A nanobody against a DUF86 domain-containing protein

We begin with a nanobody that rests its CDR1 and CDR2 loops on the helices of its target, a DUF86 domain-containing protein from Chloroflexota.

The target sequence is: MARETHYDLYLDAVDRLNSIIEDIRIKCAKKELDFNSKVPPKTIEVAEMLVATGLPHQINNFASTLETLYGNDIQLNN

The starting nanobody is: EVQLVESGGGLVQPGGSLTLSCAASGFPIRYYVLAWYRQAPGKKRELVAYIGVFGSTDYMKSVKGRFTISRDNAKNSVYLQMNSLRAEDTAVYYCAARPPATDIYYWGQGTLVTVSS

Predicted complex (target, then binder):
């Protein structure tokens, strides 16, 4: 049976957002870049606020935004 | 099954440093807001520091600049680095964890920190 509960969708969204943020942190560390210089601390505060809403769609939208904004810069510097 | 275990407390002189650790078992901390609280004799338990799911931090005013909270999701642990310790920092320190979408807290048993000459 497929996972269909709101809570399962929420946990999947949190896992996805966490994975994207951690990938950016790892790429910054590998390049000796300051994560806070690339990703402003307010951005992480917004991510945490969205997780606190419990709304999977909003969490996933923000995850996609971060992937778009920060993925290419990190990849280009790799 | 769910457990938070603090360690690293002890006796330290004013101006000294101490690192508290909190190991979680029975659940992955990655979904949890983590915090350190403290309770001195005759006082209410108070929030010292917290760290959000993705690493955002905040501190009570009297410890800001001296204490640093951190998390290590891979080791399922949270830490409190305490520098420039003062006598008023003497308290039992508790580790706490809360999922963001709930008001249910898990609590550790506490570790005693004594700052004294």
């Amino acid at each position: 049976m497929a996972r269909e509960t709101h809570y399962d969708l929420y946990l999947d969204a949190v896992d996805r957002l966490n994975s994207i943020i951690e990938d950016i942190r790892i790429k910054c560390a590998k390049k000796e870049l300051d994560f806070n210089s690339k990703v402003p601390p307010k951005t992480i505060e917004v991510a945490e606020m969205l997780v606190a809403t419990g709304l999977p769609h909003q969490i996933n939208n923000f995850a996609s935004t971060l992937e778009t904004l920060y993925g290419n810069d990190i990849q280009l510097n790799n | 099954e769910v457990q938070l275990v603090e360690s690293g407390g002890g006796l330290v002189q004013p101006g000294g440093s101490l690192t508290l650790s909190c190991a979680a078992s029975g659940f992955p901390i990655r979904y949890y807001v983590l915090a350190w609280y403290r309770q001195a004799p005759g006082k209410k338990r108070e929030l010292v520091a917290y760290i959000g799911v993705f690493g955002s931090t905040d501190y009570m005013k009297s410890v800001k600049g001296r204490f640093t909270i951190s998390r290590d999701n891979a080791k399922n642990s949270v830490y409190l680095q305490m520098n420039s310790l003062r006598a008023e920092d003497t308290a039992v320190y508790y580790c706490a964890a809360r999922p963001p979408a709930t008001d249910i807290y898990y609590w550790g048993q506490g570790t005693l920190v004594t700052v004294s000459s």

Numbering runs sequentially along each chain, without an antibody scheme. In CDR1, Arg30 forms a salt bridge with target Asp15, which Tyr31 also touches. In CDR2, Phe54 lies against the helices, and the backbone from Val53 to Ser56 hydrogen bonds to target Glu48. All structures and effects here come from computation, and none from experiment. Each step makes replacements in the best nanobody so far, which we call the working design.

Our first step combines p.Phe54Ser and p.Pro100Phe. The original phenylalanine contacts target Leu17, Asn18, Ile21, Ala47, Glu48 and Val51, while the proline, in CDR3, grazes target Tyr10 and Val51. Predicted affinity decreases sharply. No reliable bound arrangement emerges. Serine is probably too small and polar for that largely hydrophobic patch, though either replacement could contribute.

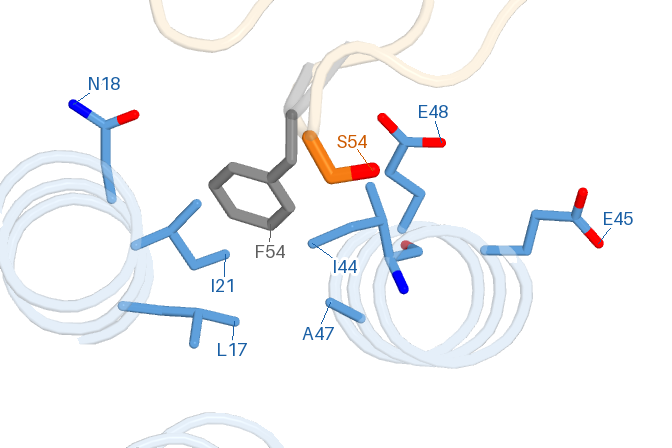
The p.Phe54Ser replacement is overlaid on the earlier pose, with the old side chain gray, the new one orange, and target residues including Leu17 and Ile21 blue. In every panel, a dashed line is a polar contact in that particular model; only those that persist from model to model count as bonds in the text.

Next come p.Tyr31Asn and p.Ala101Arg. The tyrosine lies against target Leu11, Val14 and Asp15, hydrogen bonding to the aspartate, and the CDR3 alanine brushes target Tyr10. Computed binding goes down. The variant's placement is uncertain, so lost aromatic packing and crowding by arginine both remain possible causes.

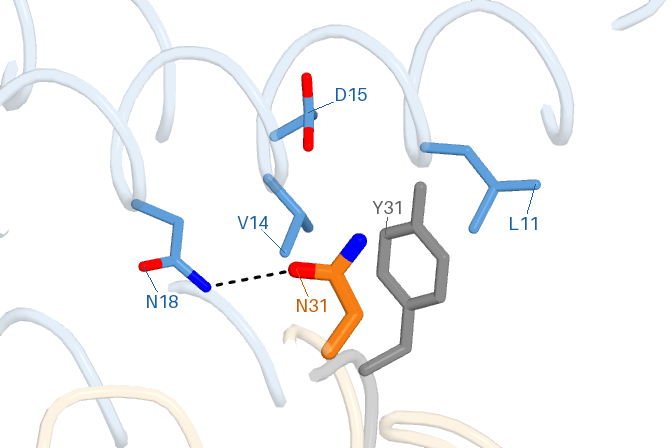
Here p.Tyr31Asn appears with target Leu11, Val14, Asp15 and Asn18.

Now consider p.Phe54Leu alone, replacing the ring that covers the patch around target Ile21 and Ala47. Predicted affinity is essentially unchanged, and we keep phenylalanine. Leucine touches the same residues and preserves the backbone hydrogen bonds to target Arg25 and Glu48, while binder Val53 and Ser56 gain contact with target Val51 and Glu48, respectively. The patch apparently accepts a suitably shaped hydrophobic group without an aromatic ring.

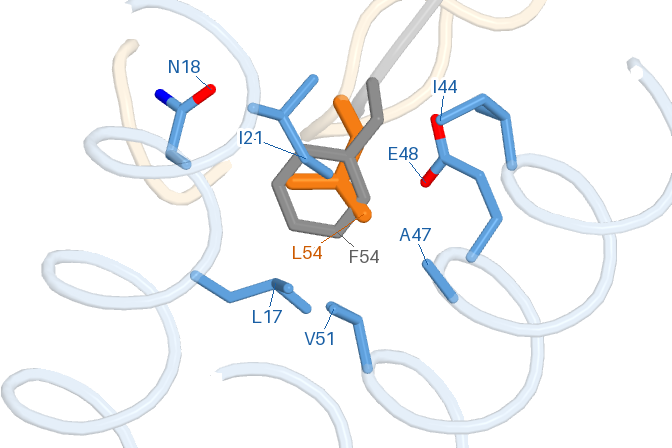
Target Leu17, Ile21, Ala47 and Val51 surround p.Phe54Leu.

The following step makes p.Tyr31Leu, p.Val53Gly and p.Phe54Met, changing the tyrosine on target Asp15, the valine whose backbone bonds to target Glu48, and the ring on target Ile21. This is predicted to destabilize the complex greatly. There are no dependable contacts to inspect, but glycine may loosen CDR2 just as leucine removes a hydrogen bonding group from CDR1.

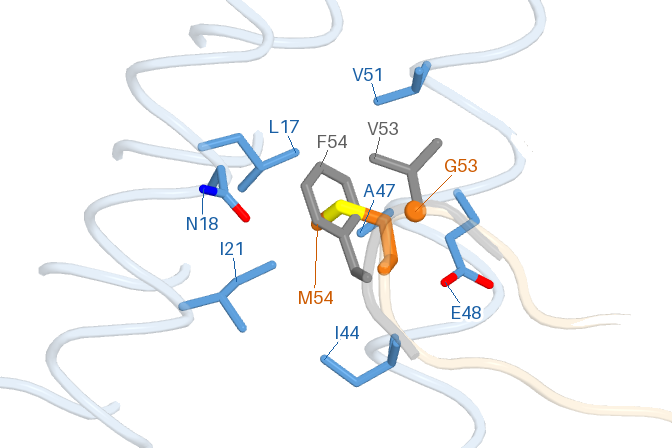
Overlaid on the earlier pose, p.Phe54Met and p.Val53Gly appear with target Ile21, Glu48 and Val51.

With p.Tyr31Leu, p.Phe54Trp and p.Pro100Glu, we change the same two aromatic residues and the proline near target Tyr10. Predicted affinity decreases. The binding geometry is unresolved. Tryptophan may be too bulky, or the tyrosine may be missed, but this combination cannot separate the effects.

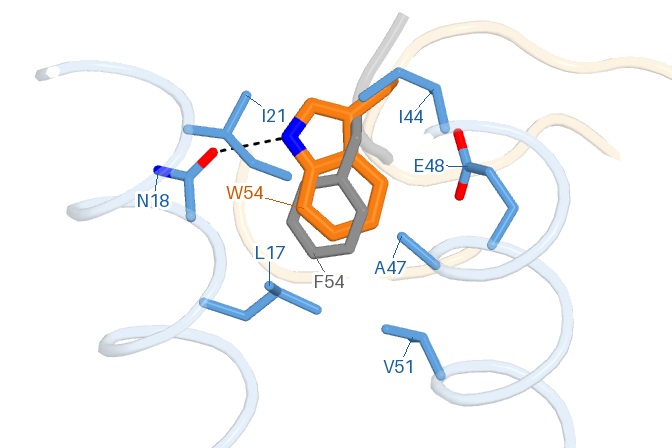
This view shows p.Phe54Trp among target Leu17, Ile21 and Val51.

Then we take p.Tyr31Pro, p.Phe54Asp and p.Ser56His. Besides both aromatic contacts, this alters a serine that bonds to target Glu48 through backbone and side chain. Computed binding goes down steeply, with no trustworthy placement. One plausible cost is putting aspartate's negative charge on a hydrophobic patch beside that glutamate.

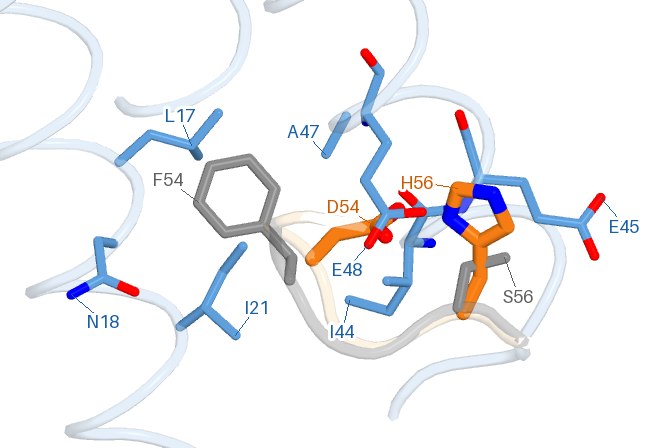
On the earlier pose, p.Phe54Asp and p.Ser56His are drawn with target Ile21, Glu45 and Glu48.

What about p.Val53His by itself? Valine's only steady interaction with the target is its backbone bond to Glu48. The replacement is predicted to destabilize the complex severely. No clear structure explains why, though histidine may fit poorly where the loop approaches the helix.

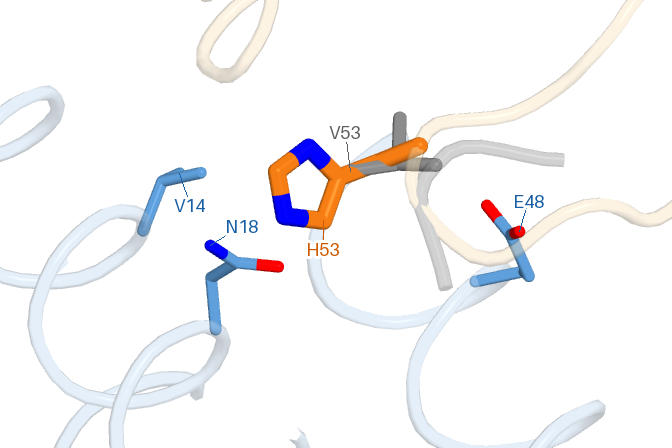
Target Val14, Asn18 and Glu48 accompany p.Val53His.

We turn to p.Gly55Gln with p.Pro100Glu. Glycine offers a backbone bond to target Glu48, and proline lightly touches target Tyr10 and Val51. Predicted affinity increases, and this becomes the working design. Gln55 keeps the backbone bond, lies against target Arg25 and hydrogen bonds to target Glu22. Glu100 contacts target Val51 but sits near the like charge of Glu48, while binder Ser56 trades its side-chain bond to Glu48 for packing. Glutamine's added reach is a plausible source of the gain, although neither replacement is tested alone.

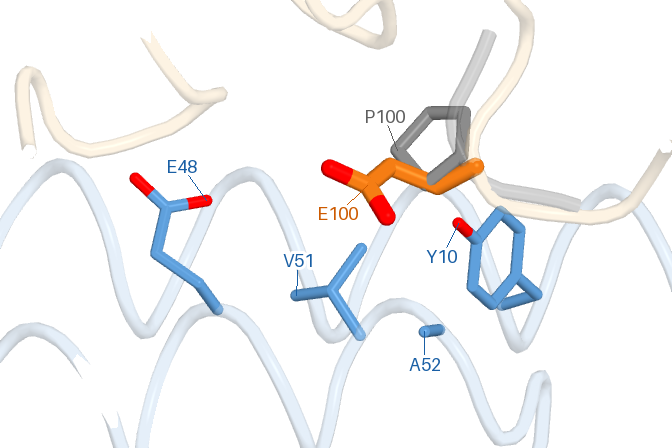
Here p.Pro100Glu is shown with target Tyr10, Glu48, Val51 and Ala52.

On this background, p.Val53Lys puts a positive charge in place of the valine whose backbone meets target Glu48. Computed binding goes down sharply. The nanobody cannot be placed reliably, and it seems that a nearby opposite charge is not enough to accommodate lysine.

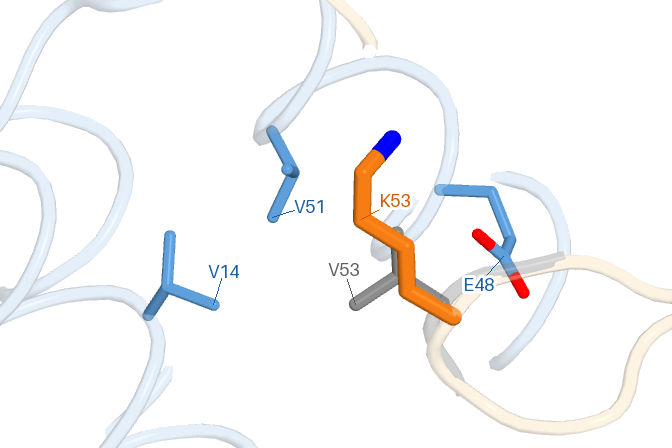
The p.Val53Lys replacement appears beside target Val14, Glu48 and Val51.

Another step pairs p.Tyr31Thr with p.Phe54Ile, exchanging the rings on target Val14 and Ile21 for side chains that branch near the backbone. Predicted affinity decreases greatly. No convincing arrangement results, perhaps because these shorter shapes cannot cover the same surfaces.

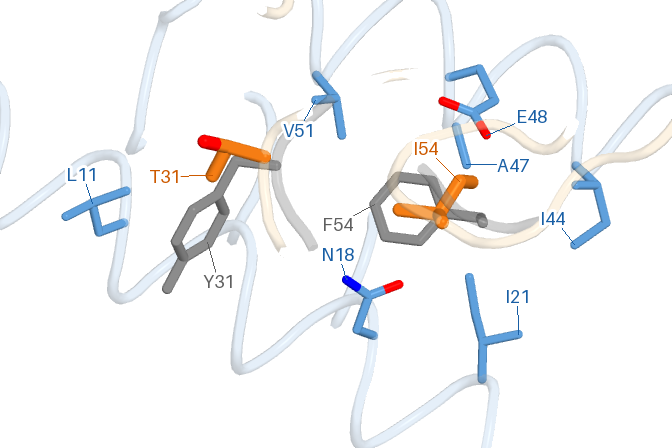
Both p.Phe54Ile and p.Tyr31Thr are drawn with target Leu11, Ile21 and Val51.

Now p.Val53Arg replaces the valine at its backbone contact with target Glu48. This is predicted to destabilize the complex. Arginine keeps that bond, forms a salt bridge with Glu48, and packs against it and target Val51. However, binder Gln55 and Ser56 lose their backbone bonds to Glu48, and Ser56 loses its packing too. The salt bridge seems to come at the expense of the surrounding loop's fit.

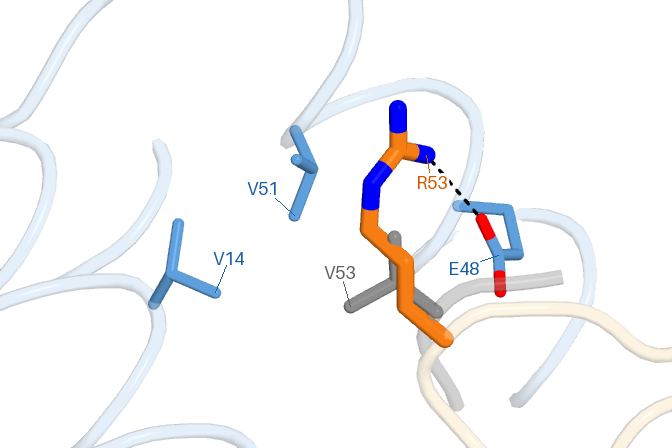
Target Val14, Glu48 and Val51 frame p.Val53Arg.

With p.Gln55Asn, we shorten the side chain that reaches target Glu22 and Arg25 by one carbon. Computed binding goes down a long way. The new contacts are uncertain, but since both residues carry an amide, reach or backbone preference probably matters.

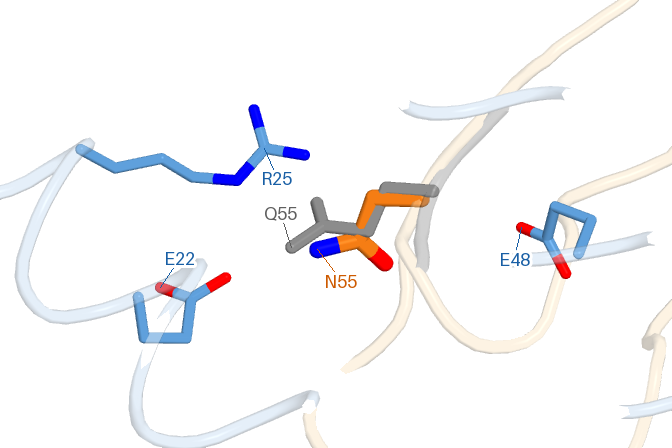
Here p.Gln55Asn appears with target Glu22, Arg25 and Glu48.

A similar shortening, p.Glu100Asp, affects the residue touching target Val51 near Glu48. Predicted affinity stays about level, so glutamate remains. Aspartate touches target Ala52 instead and avoids the close like charge. Relief of repulsion may offset the altered packing, or the position may simply be tolerant.

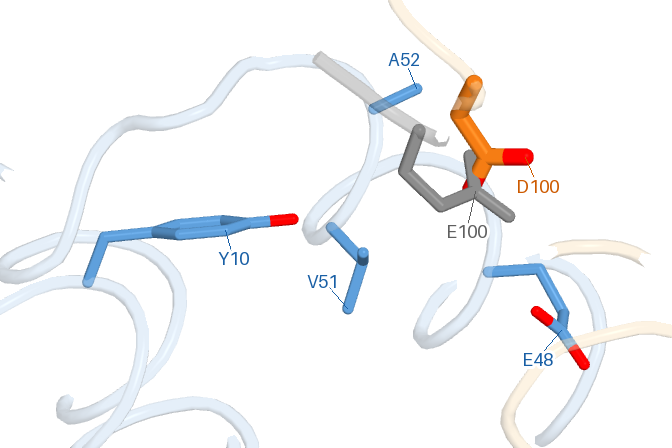
Target Tyr10, Glu48, Val51 and Ala52 are shown around p.Glu100Asp.

Back in CDR1, p.Tyr31Ile replaces the ring spanning target Leu11, Val14 and Asp15. Predicted affinity decreases. Isoleucine retains the hydrophobic partners but loses both packing and hydrogen bonding with Asp15. At target Glu48, the backbone bond from binder Gln55 and the packing from Ser56 also disappear. Hydrophobicity alone seems an incomplete substitute for tyrosine.

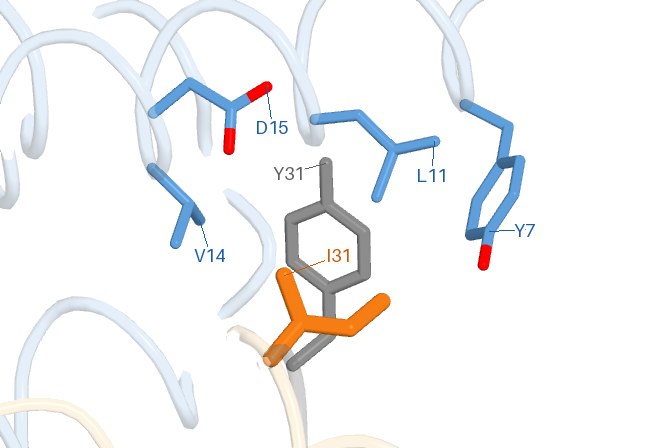
This view places p.Tyr31Ile beside target Tyr7, Leu11, Val14 and Asp15.

In CDR3, p.Pro99Phe changes a residue with no consistent target contact. It is predicted to stabilize the complex greatly, and we carry it forward. The new ring lies against target Tyr7, Tyr10 and Leu11, probably burying hydrophobic surface that proline left uncovered. Binder Glu100 also loses its contact with target Val51 and its proximity to Glu48, which may ease repulsion.

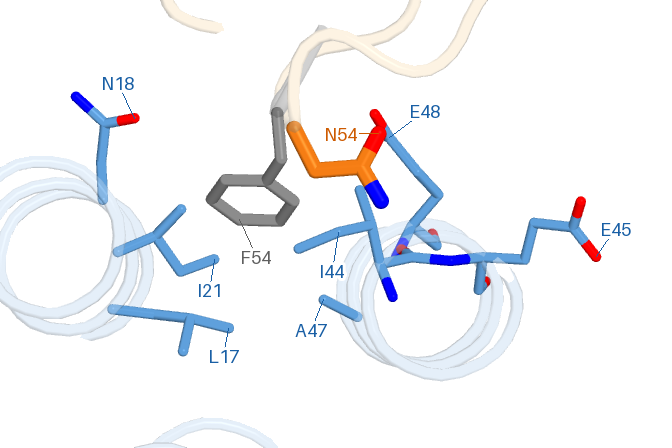
The p.Phe54Asn replacement is overlaid on the earlier pose with target Leu17, Ile21 and Glu48.



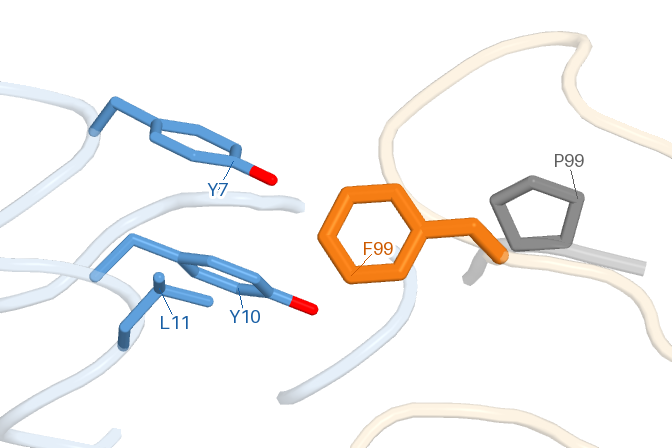
Target Tyr7, Tyr10 and Leu11 are drawn with p.Pro99Phe.

One step belongs just before that one, and is compared with the working design that still has Pro99. It combines p.Phe54Asn and p.Glu100Arg, replacing the ring on target Ile21 and the glutamate near target Glu48. Computed binding goes down sharply, with no dependable arrangement. Any benefit from reversing the charge is probably outweighed by a polar residue on the hydrophobic patch, though the effects are not isolated.

From the design carrying Phe99, we make p.Glu100Pro, p.Asp103Gly and p.Tyr105Glu. The glutamate now touches target Ala52, while the other two CDR3 residues have no lasting target contact. Computed binding goes up, and all three replacements join the working design. Pro100 rests against target Val51 and Ala52, positions 103 and 105 still make no steady contact, and binder Phe99 loses target Tyr7. Proline may suit this nonpolar surface, but the contacts cannot assign the gain to any one replacement.

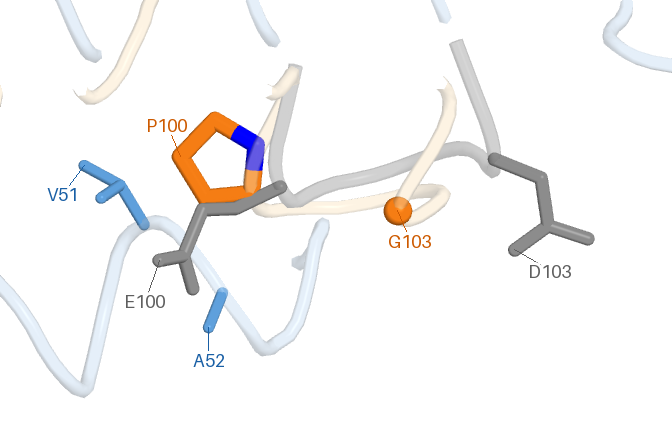
Here p.Glu100Pro and p.Asp103Gly appear with target Val51 and Ala52.

Consider next p.Tyr31Asn, p.Val53Thr and p.Phe54Pro, at residues contacting target Asp15, Glu48 and the Ile21 patch, respectively. Predicted affinity decreases steeply, and no reliable complex emerges. Both aromatic rings are gone, and proline, which lacks a backbone amide hydrogen, may also disrupt CDR2's hydrogen bonding.

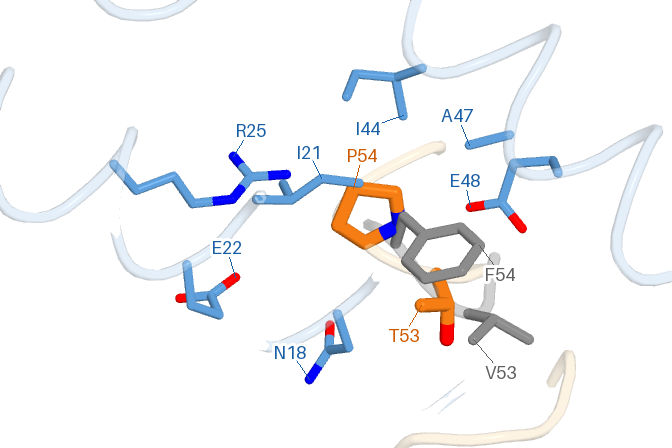
Overlaid on the earlier pose, p.Phe54Pro and p.Val53Thr appear with target Ile21, Arg25 and Glu48.

We revisit p.Tyr31Ile with the altered CDR3, where tyrosine still contacts target Leu11, Val14 and Asp15. It is predicted to destabilize the complex. Isoleucine now touches target Tyr10, Val14 and Val51, without the Asp15 bond. Binder Arg30, Val53 and Phe99 gain packing, but Phe54 loses its backbone bond to target Glu48, and Gln55 loses target Glu22 and Arg25. This suggests that tyrosine helps position the wider interface.

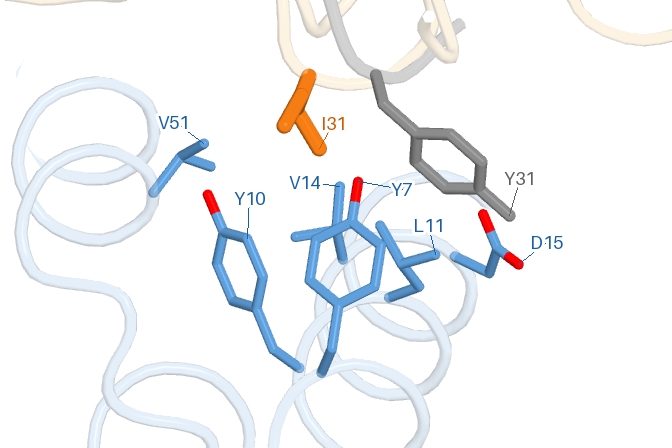
Target Tyr10, Leu11, Val14, Asp15 and Val51 surround p.Tyr31Ile.

The best design overall carries p.Gly55Gln, p.Pro99Phe, p.Asp103Gly and p.Tyr105Glu, with a confidently modelled interface and predicted affinity far above the start. Its sequence is: EVQLVESGGGLVQPGGSLTLSCAASGFPIRYYVLAWYRQAPGKKRELVAYIGVFQSTDYMKSVKGRFTISRDNAKNSVYLQMNSLRAEDTAVYYCAARFPATGIEYWGQGTLVTVSS

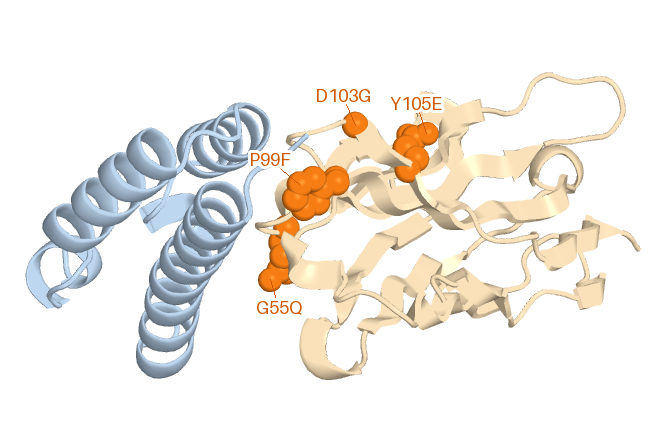
The whole final complex shows the target in pale blue, the binder in pale orange, and side chains differing from the start as orange spheres.

So what does this target want from a binder? The predictions favor hydrophobic cover in two places: phenylalanine or leucine at binder position 54, against target Leu17, Ile21, Ala47 and Val51, and phenylalanine at 99, against target Tyr10 and Leu11. They favor tyrosine at 31, joining binder Arg30 at target Asp15, and glutamine at 55, long enough to reach target Glu22. Valine at 53 appears to suit the CDR2 backbone's hold on target Glu48. Position 100 looks more permissive, and its proline is supported only together with Gly103 and Glu105.

The predictions argue against bulky or positive residues at 53, shortening Gln55 and giving up Tyr31. Small polar or charged residues at 54 also fare poorly, though only tested in combinations. Even a new salt bridge is disfavored when the neighbouring backbone loses its hydrogen bonds.